# Side-chain changes in a minibinder against glutamate racemase

The target was a glutamate racemase from a viral metagenome, possibly a single domain of it: MKIIIIDSGLGGGDFITKLRRENINIECEFVKPFKNMVSTYDKKYVRNNIIKLLNTYSYNNIHSIIIACHSISSCILDILIENKFIYNKINIYEPIIPMCLYIKQNKNKNILILSTPLTHKIRWHYRLMKSKNINIKYLSFPTLAKELEEHTTYNKSLDKLKKQKEFIIKSDCVVLGCTHYNTIMDVISNKLKIKYNFQGVILNSNEILLNFFIKSCIEK

The starting design was a 68-residue minibinder with three helices: MSNLSKEEREELQAEIDSARGQMLDLYEKIYYPGPGQTPETAREDMETIRAYHRFIRKNDEDFSEALA

Modelled complex:
């Protein structure tokens, strides 16, 4: 039995480390289905390739599939909702619904989501949680994931936070809605708190997804 | 929502908001089952989730626009 982790880049090591810390010894296989950053492709291309990939798996030897990439999940979440039991000799985990459940449980009202443009355009967090009592805004970063993947400077990208200056001040939480952004969580947290007077909490999407998976896996 | 009165639009939006909340509650039950949960109740809850999803997909312009 193995866990398939589908991601756009560098995030896989953190998942393994956390699984081992929880004494989970299930074999993990990382799959990077796209050569370039997922945000450089259109929705249809991502969607069609992921559907094809999921259909190639032999589910007899697979414990779970974890889609770590927000952009990949965004492109197929409707299919996962509608067809989970067609694919469903195994559970497929992804980062958007666990984040929405976490936000609902903590009764957060003002949420800023930092994301790729593709995740922003599709905006599943907004569509799943929108109500008169919950304000959700996205701020998208066209190049930040690529800059982090390639280890180049990203300070200019983080200056885009000023575009949501007024909303940041009143935000209960800021969601790191991309696996790459979680790798610089401390840098983002420091800039929000010091430069933009952020008073809320920053949510690590990798941690929330992984905790959701561990709880679901251990209790079953 | 294009042919609805203001009151009808507000009522429809309230139904959409309620469906979103109930759909998330059912996801929570499926992934964090209580003592009375069985594979049969999980299947029934997933059918209910699909019904809510279809309702939202049909009636919410924001939902339909993002999927197009």
């Amino acid at each position: 039995m193995k866990i398939i982790i589908i991601d756009s880049g560098l995030g896989g090591g953190d998942f393994i480390t956390k699984l081992r810390r929880e004494n989970i010894n299930i074999e993990c296989e990382f799959v990077k289905p796209f050569k370039n950053m997922v945000s450089t492709y259109d929705k249809k291309y991502v969607r069609n390739n992921i559907i094809k990939l999921l259909n190639t798996y032999s589910y007899n030897n697979i414990h779970s599939i974890i889609i770590a990439c927000h952009s990949i999940s965004s492109c197929i979440l409707d299919i996962l909702i509608e067809n989970k039991f067609i694919y469903n000799k195994i559970n497929i985990y992804e980062p958007i619904i666990p984040m929405c459940l976490y936000i609902k449980q903590n009764k957060n009202k003002n949420i800023l989501i930092l994301s790729t443009p593709l995740t922003h355009k599709i905006r599943w967090h907004y569509r799943l949680m929108k109500s008169k009592n919950i304000n959700i805004k996205y701020l998208s970063f066209p190049t930040l994931a690529k800059e982090l993947e390639e280890h180049t400077t990203y300070n200019k990208s983080l200056d885009k936070l000023k575009k949501q200056k007024e909303f940041i001040i009143k935000s209960d939480c800021v969601v790191l809605g991309c696996t790459h952004y979680n790798t610089i969580m401390d840098v983002i947290s420091n800039k929000l708190k010091i430069k933009y007077n952020f008073q809320g909490v920053i949510l690590n999407s990798n941690e929330i997804l992984l905790n959701f998976f561990i709880k679901s896996c251990i209790e079953k | 929502m294009s042919n609805l009165s203001k009151e009808e639009r507000e009522e429809l939006q309230a139904e959409i908001d309620s469906a979103r909340g109930q759909m998330l509650d059912l996801y929570e039950k499926i992934y964090y089952p209580g003592p009375g949960q069985t594979p049969e109740t999980a299947r029934e809850d997933m059918e209910t989730i699909r019904a809510y999803h279809r309702f939202i997909r049909k009636n919410d312009e924001d939902f339909s626009e993002a999927l197009a």

The site was largely helical. The binder's first helix lay across a hydrophobic patch that included target Ile81, Ile97, Leu101 and Leu128. Its second faced the target's acidic Asp78 and Glu82, and its third met target Trp124 and the basic Arg123 and Arg127. All structures and binding effects here were computed, and would need experiments to confirm them.

## M23H and E28L

The first variant combined M23H and E28L in helix 1 and badly underperformed the starting design in silico. Binder Met23 had only grazed target Leu128, whereas Glu28 had rested on target Leu101 and hydrogen-bonded to Gln105. A leucine side chain cannot form that bond, but the variant could not be placed reliably, and neither change could be blamed alone. Both were dropped.

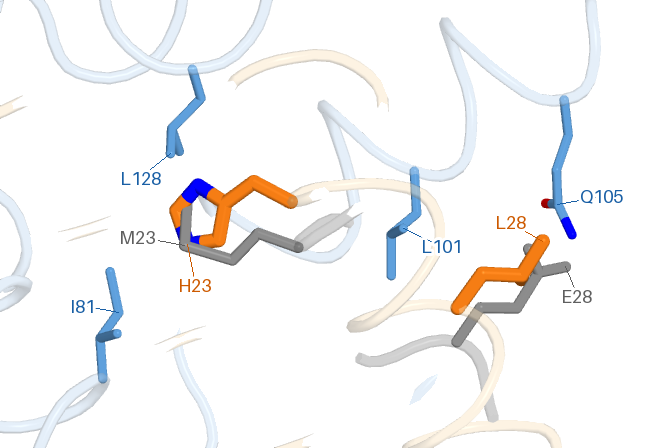
M23H and E28L near target Ile81, Leu101, Gln105 and Leu128, with old side chains gray, new ones orange and target residues blue. In every panel, a dashed line is a polar contact in that particular model; the text counts only contacts that most of the models share.

## Y27F and F63Y

With Y27F in helix 1 and F63Y in helix 3, the design was expected to be a much stronger binder and became the running best. Both rings kept their partners: target Ile81 and Ile97 for position 27, and target Trp124 and Arg127 for position 63. Elsewhere, binder Arg20, Leu24 and Leu67 gained packing against target lysines. Removing a hydroxyl beside the isoleucines plausibly helped, although this variant could not separate the changes.

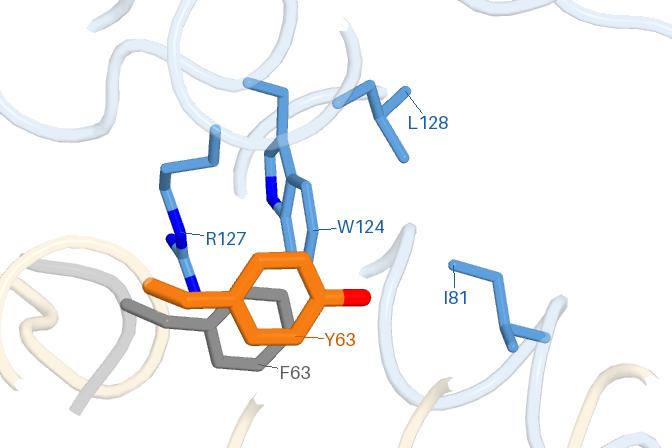
F63Y with target Ile81, Trp124, Arg127 and Leu128.

## Y63F and E65K

Pairing Y63F with E65K in helix 3 gave a variant that underperformed heavily in silico and was discarded. Binder Phe63 still lay against target Trp124 and Arg127 but lost the backbone hydrogen bond to the latter. Binder Glu65 had brushed target Arg123 and Arg127, while Lys65 found no lasting partner. A positive charge may have been unwelcome near these arginines, though either change could have been responsible.

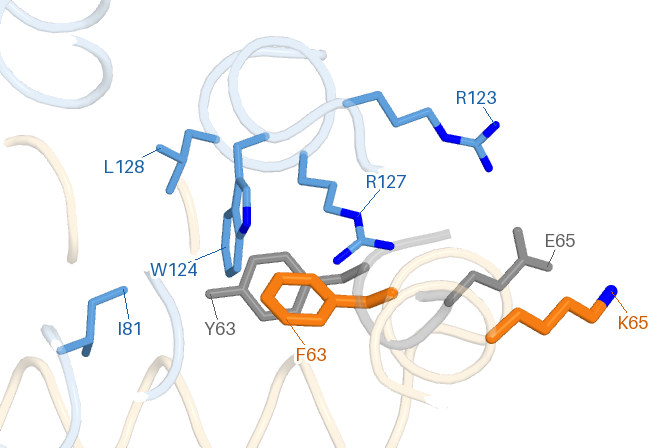
Y63F and E65K with target Arg123, Trp124 and Arg127.

## I30E

I30E, in helix 1, was expected to make a weaker binder and was not kept. Binder Ile30 had leaned on target Tyr87, whereas glutamate made no persistent contact. Exchanging hydrophobic packing for an unpaired charge probably accounted for the loss.

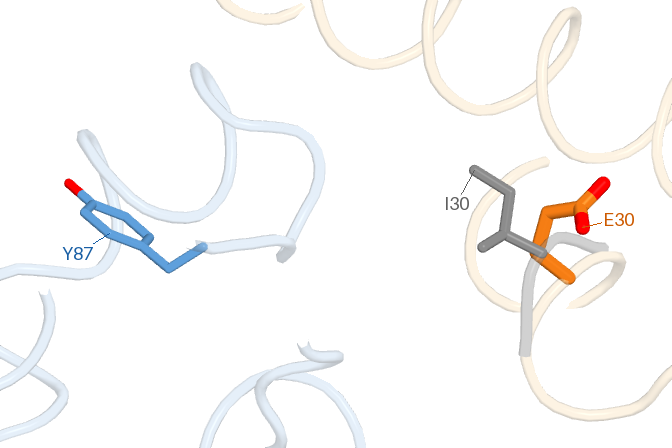
I30E beside target Tyr87.

## F27Y

The reversal F27Y underperformed the running best by a wide margin in silico, so Phe27 stayed. Either ring contacted target Ile81 and Ile97, although binder Leu67 lost its packing on target Lys43 and Lys121. This variant isolated the hydroxyl at position 27, suggesting that a polar group was costly in that hydrophobic setting.

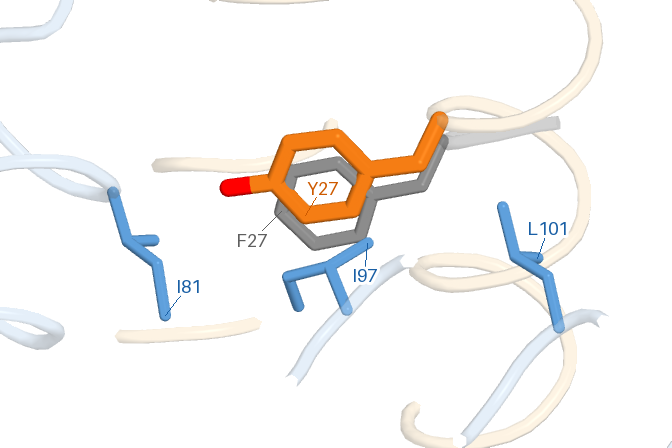
F27Y among target Ile81, Ile97 and Leu101.

## F27L

The F27L variant was expected to be a far weaker binder and was set aside. Leucine reached target Ile81 but not Ile97, and binder Arg57 lost its salt bridge to target Glu82. In this version of the interface, the smaller side chain apparently could not replace the ring.

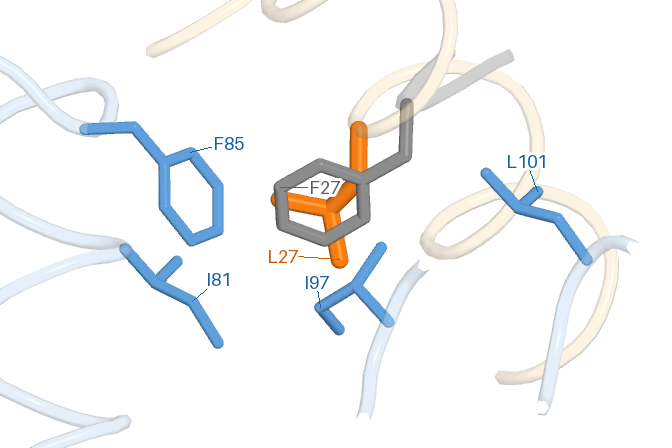
F27L among target Ile81, Phe85, Ile97 and Leu101.

## L67Y

L67Y, at the end of helix 3, outperformed the running best in silico and was carried forward. The local contacts did not explain why: leucine had packed against target Lys43 and Lys121, while tyrosine only skimmed Lys121. More distant contacts also rearranged, with binder Phe27 exchanging target Ile81 for Phe85.

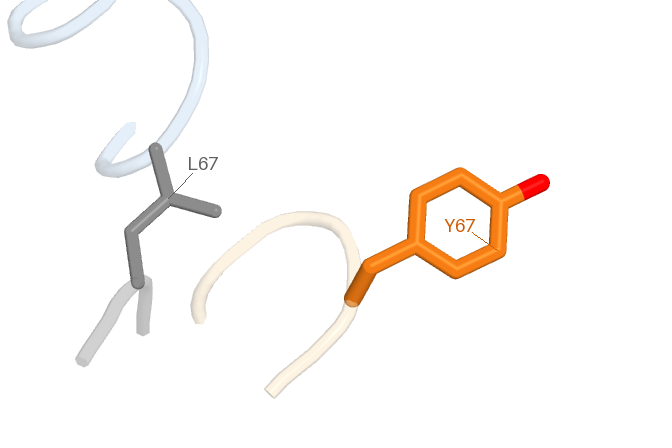
L67Y, with the old binder laid onto the new pose.

## Y31E

Introducing Y31E in helix 1 gave a design expected to be a weaker binder, so Tyr31 remained. Its ring had covered target Ile97, Pro98, Leu101 and Phe212. Glutamate retained target Phe212, reached Lys215 and hydrogen-bonded to Ser216. The new polar contact seemingly did not repay the lost hydrophobic cover.

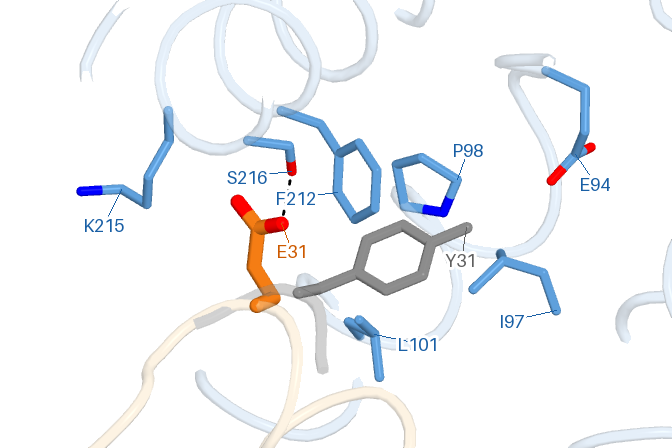
Y31E with target Ile97, Pro98, Leu101, Phe212, Lys215 and Ser216.

## E65A

In silico, the helix 3 change E65A underperformed severely and was rejected. In the running best, binder Glu65 had come to form a salt bridge with target Lys43 and to lie against Ile122. Alanine, short and uncharged, held neither contact, and the binder shifted on the target. The glutamate may therefore have helped anchor that arrangement.

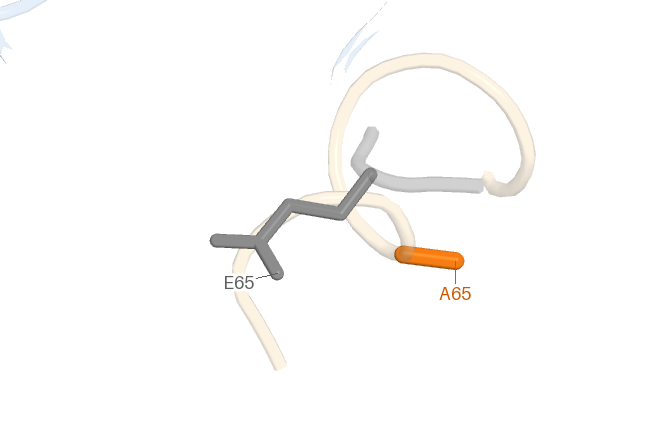
E65A, with the old binder superimposed on the new pose.

## R20F

R20F, in helix 1, was expected to yield a stronger binder and became part of the running best. Arginine had hydrogen-bonded to the backbone of target Arg127 and stretched along Leu128, Met129 and Lys130. Phenylalanine gave up that bond and settled against target Trp124, Arg127 and Leu128, while binder Asp17 gained a salt bridge to target Lys130. A rigid nonpolar ring probably suited this hydrophobic, positively edged surface better than another positive charge.

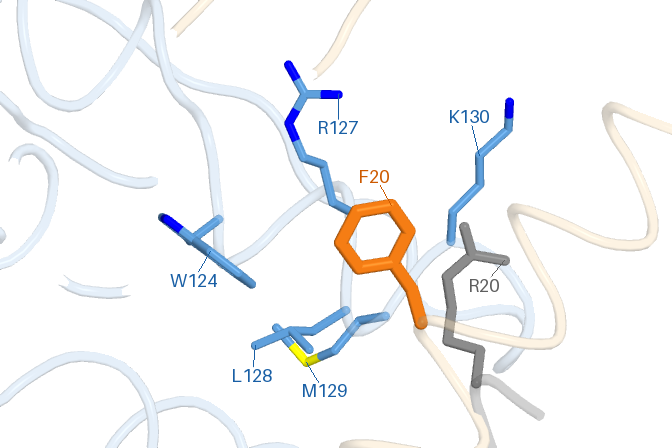
R20F with target Trp124, Arg127, Leu128, Met129 and Lys130.

## D62E

D62E, in helix 3, performed about as well as the running best in silico and was not adopted. Aspartate had formed salt bridges with target Arg123 and Arg127, while the longer glutamate paired only with Arg123. The link to Arg127 appeared dispensable.

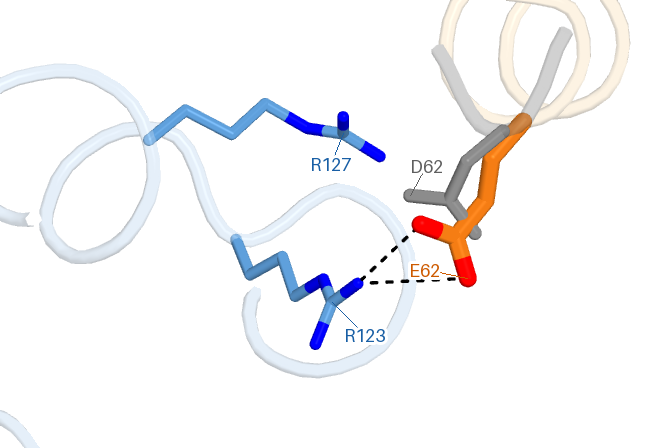
D62E beside target Arg123 and Arg127.

## D17E

Expected binding hardly moved with D17E in helix 1, and Asp17 stayed. Glutamate lost the salt bridge to target Lys130 but still packed against it and kept the backbone hydrogen bond to Ser131. Water competes for surface charges, which may explain why the loss mattered little.

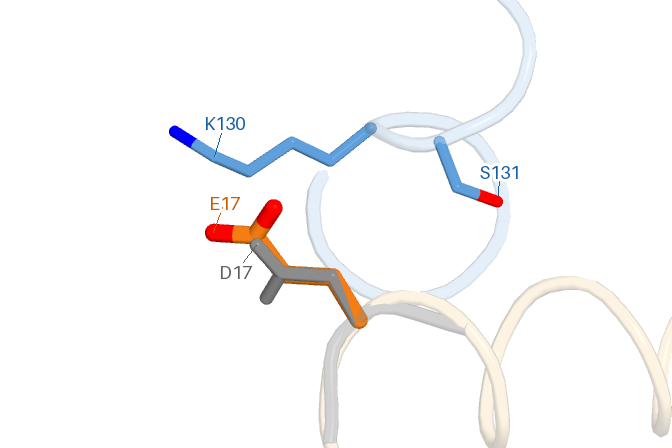
D17E beside target Lys130 and Ser131.

## D25N

The helix 1 change D25N roughly matched the running best in silico without replacing it. Salt bridges from binder Asp25 to target Lys104 and Lys132 gave way to a hydrogen bond with Lys104. A neutral polar group seemed sufficient here.

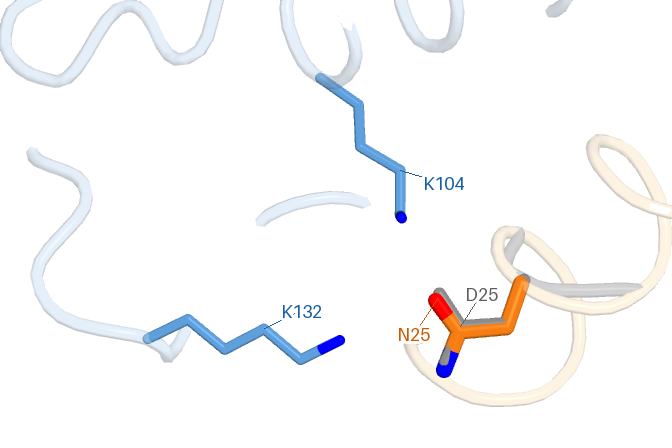
D25N beside target Lys104 and Lys132.

## Y67L

The reversal Y67L was expected to make neither a stronger nor a weaker binder, so Tyr67 was retained. By now the tyrosine hydrogen-bonded to target Trp124 and the Ser74 backbone, and lay against Cys75, Asp78 and Ile122. Leucine kept only the packing on Asp78 and Ile122. Despite these richer contacts, tyrosine's earlier advantage had faded, suggesting that it depended on the surrounding design.

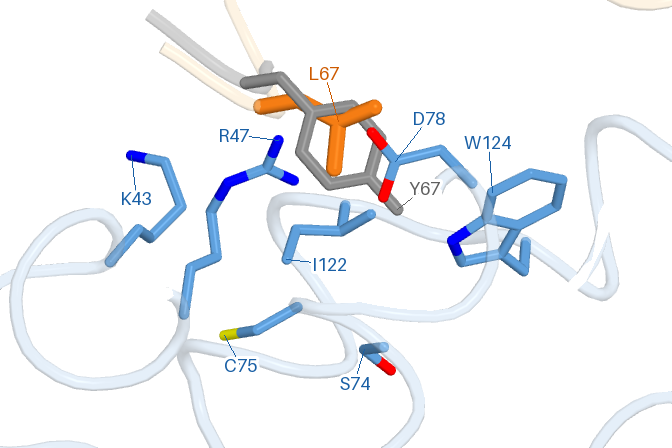
Y67L with target Ser74, Cys75, Asp78, Ile122 and Trp124.

## S18E and Y67L

Together, S18E and Y67L came out about level with the running best in silico, and neither was kept. Binder position 18, in helix 1, only grazed target Ser131 as either residue, and Leu67 again met target Asp78 and Ile122. Since Y67L alone had been neutral, the added charge probably contributed little.

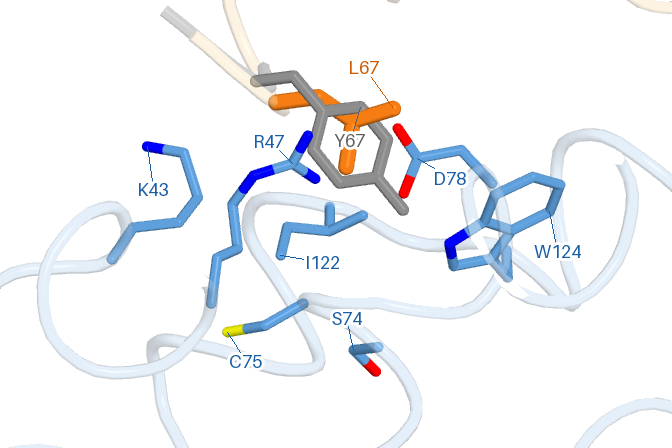
Y67L near target Ser74, Asp78, Ile122 and Trp124.

## F20Y and Y67L

Combining F20Y with Y67L left expected binding about the same, and the running best stood. Binder Tyr20 met target Trp124, Arg127 and Leu128 just as phenylalanine had. Binder Leu67 lost the tyrosine's hydrogen bonds but formed a backbone one to target Lys43. Unlike position 27, position 20 appeared to tolerate a hydroxyl.

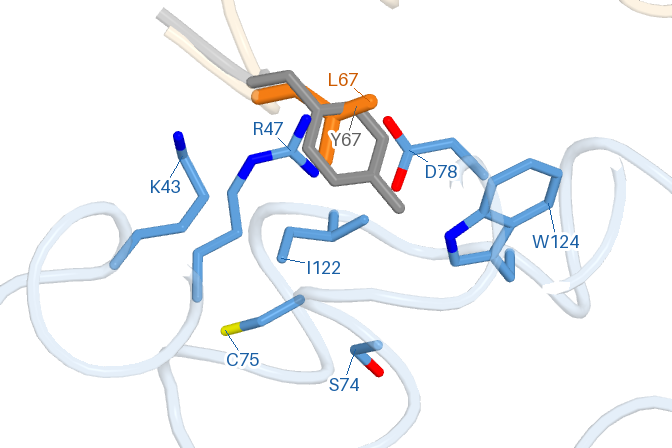
Y67L near target Lys43, Asp78, Ile122 and Trp124.

## F27L in the Phe20 and Tyr67 background

Tried again, F27L performed on a par with the running best in silico, and Phe27 was kept. The ring had spanned target Ile81, Phe85 and Ile97, while leucine reached only Ile97. Binder Met23, however, now packed against target Ile81. That compensation might explain why a previously costly change was tolerated.

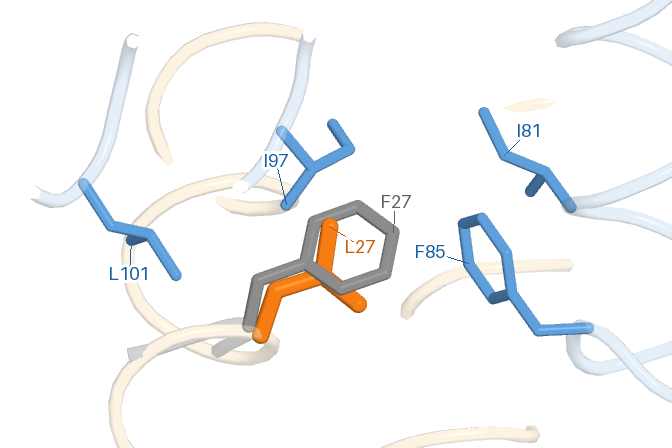
F27L with target Ile81, Phe85, Ile97 and Leu101.

## The final design and what the target favored

The best design carried R20F, Y27F, F63Y and L67Y, and was expected to be a much stronger binder than the starting design: MSNLSKEEREELQAEIDSAFGQMLDLFEKIYYPGPGQTPETAREDMETIRAYHRFIRKNDEDYSEAYA

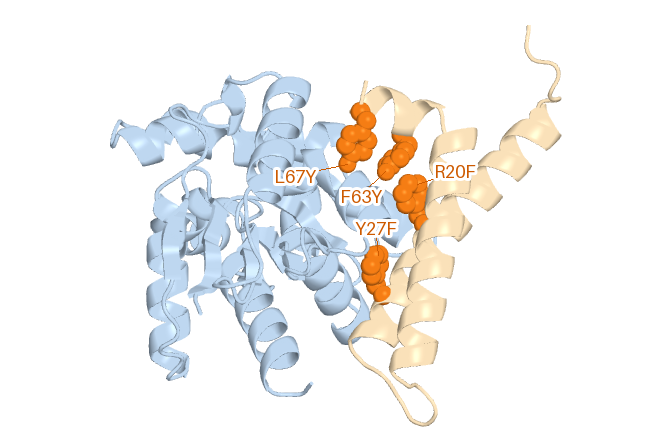
The whole final complex, with the target pale blue, the binder pale orange and side chains that differ from the start as orange spheres.

The predictions favored a hydrophobic face on binder helix 1: an aromatic ring at position 20 against target Trp124 and Leu128, and phenylalanine at 27 against target Ile81, Phe85 and Ile97. Leucine sufficed at 27 only in the later background. Binder Leu24 and Tyr31 extended this face. On helix 3, Tyr63 lay against target Trp124, though its own benefit was never isolated, and position 67 ultimately accepted tyrosine or leucine.

Complementary charges surrounded this core. Binder Arg50 and Arg54, neither of them varied, paired with target Glu82, while acids at binder positions 17, 25 and 62 met target lysines and arginines and tolerated conservative changes.

The predictions argued against tyrosine at binder position 27 and glutamate at 30 or 31. They also favored keeping Glu65, although it was not among the final contacts, and avoiding the pair M23H and E28L. Overall, they favored nonpolar cover over the target's hydrophobic patch, with charged groups kept around its edge.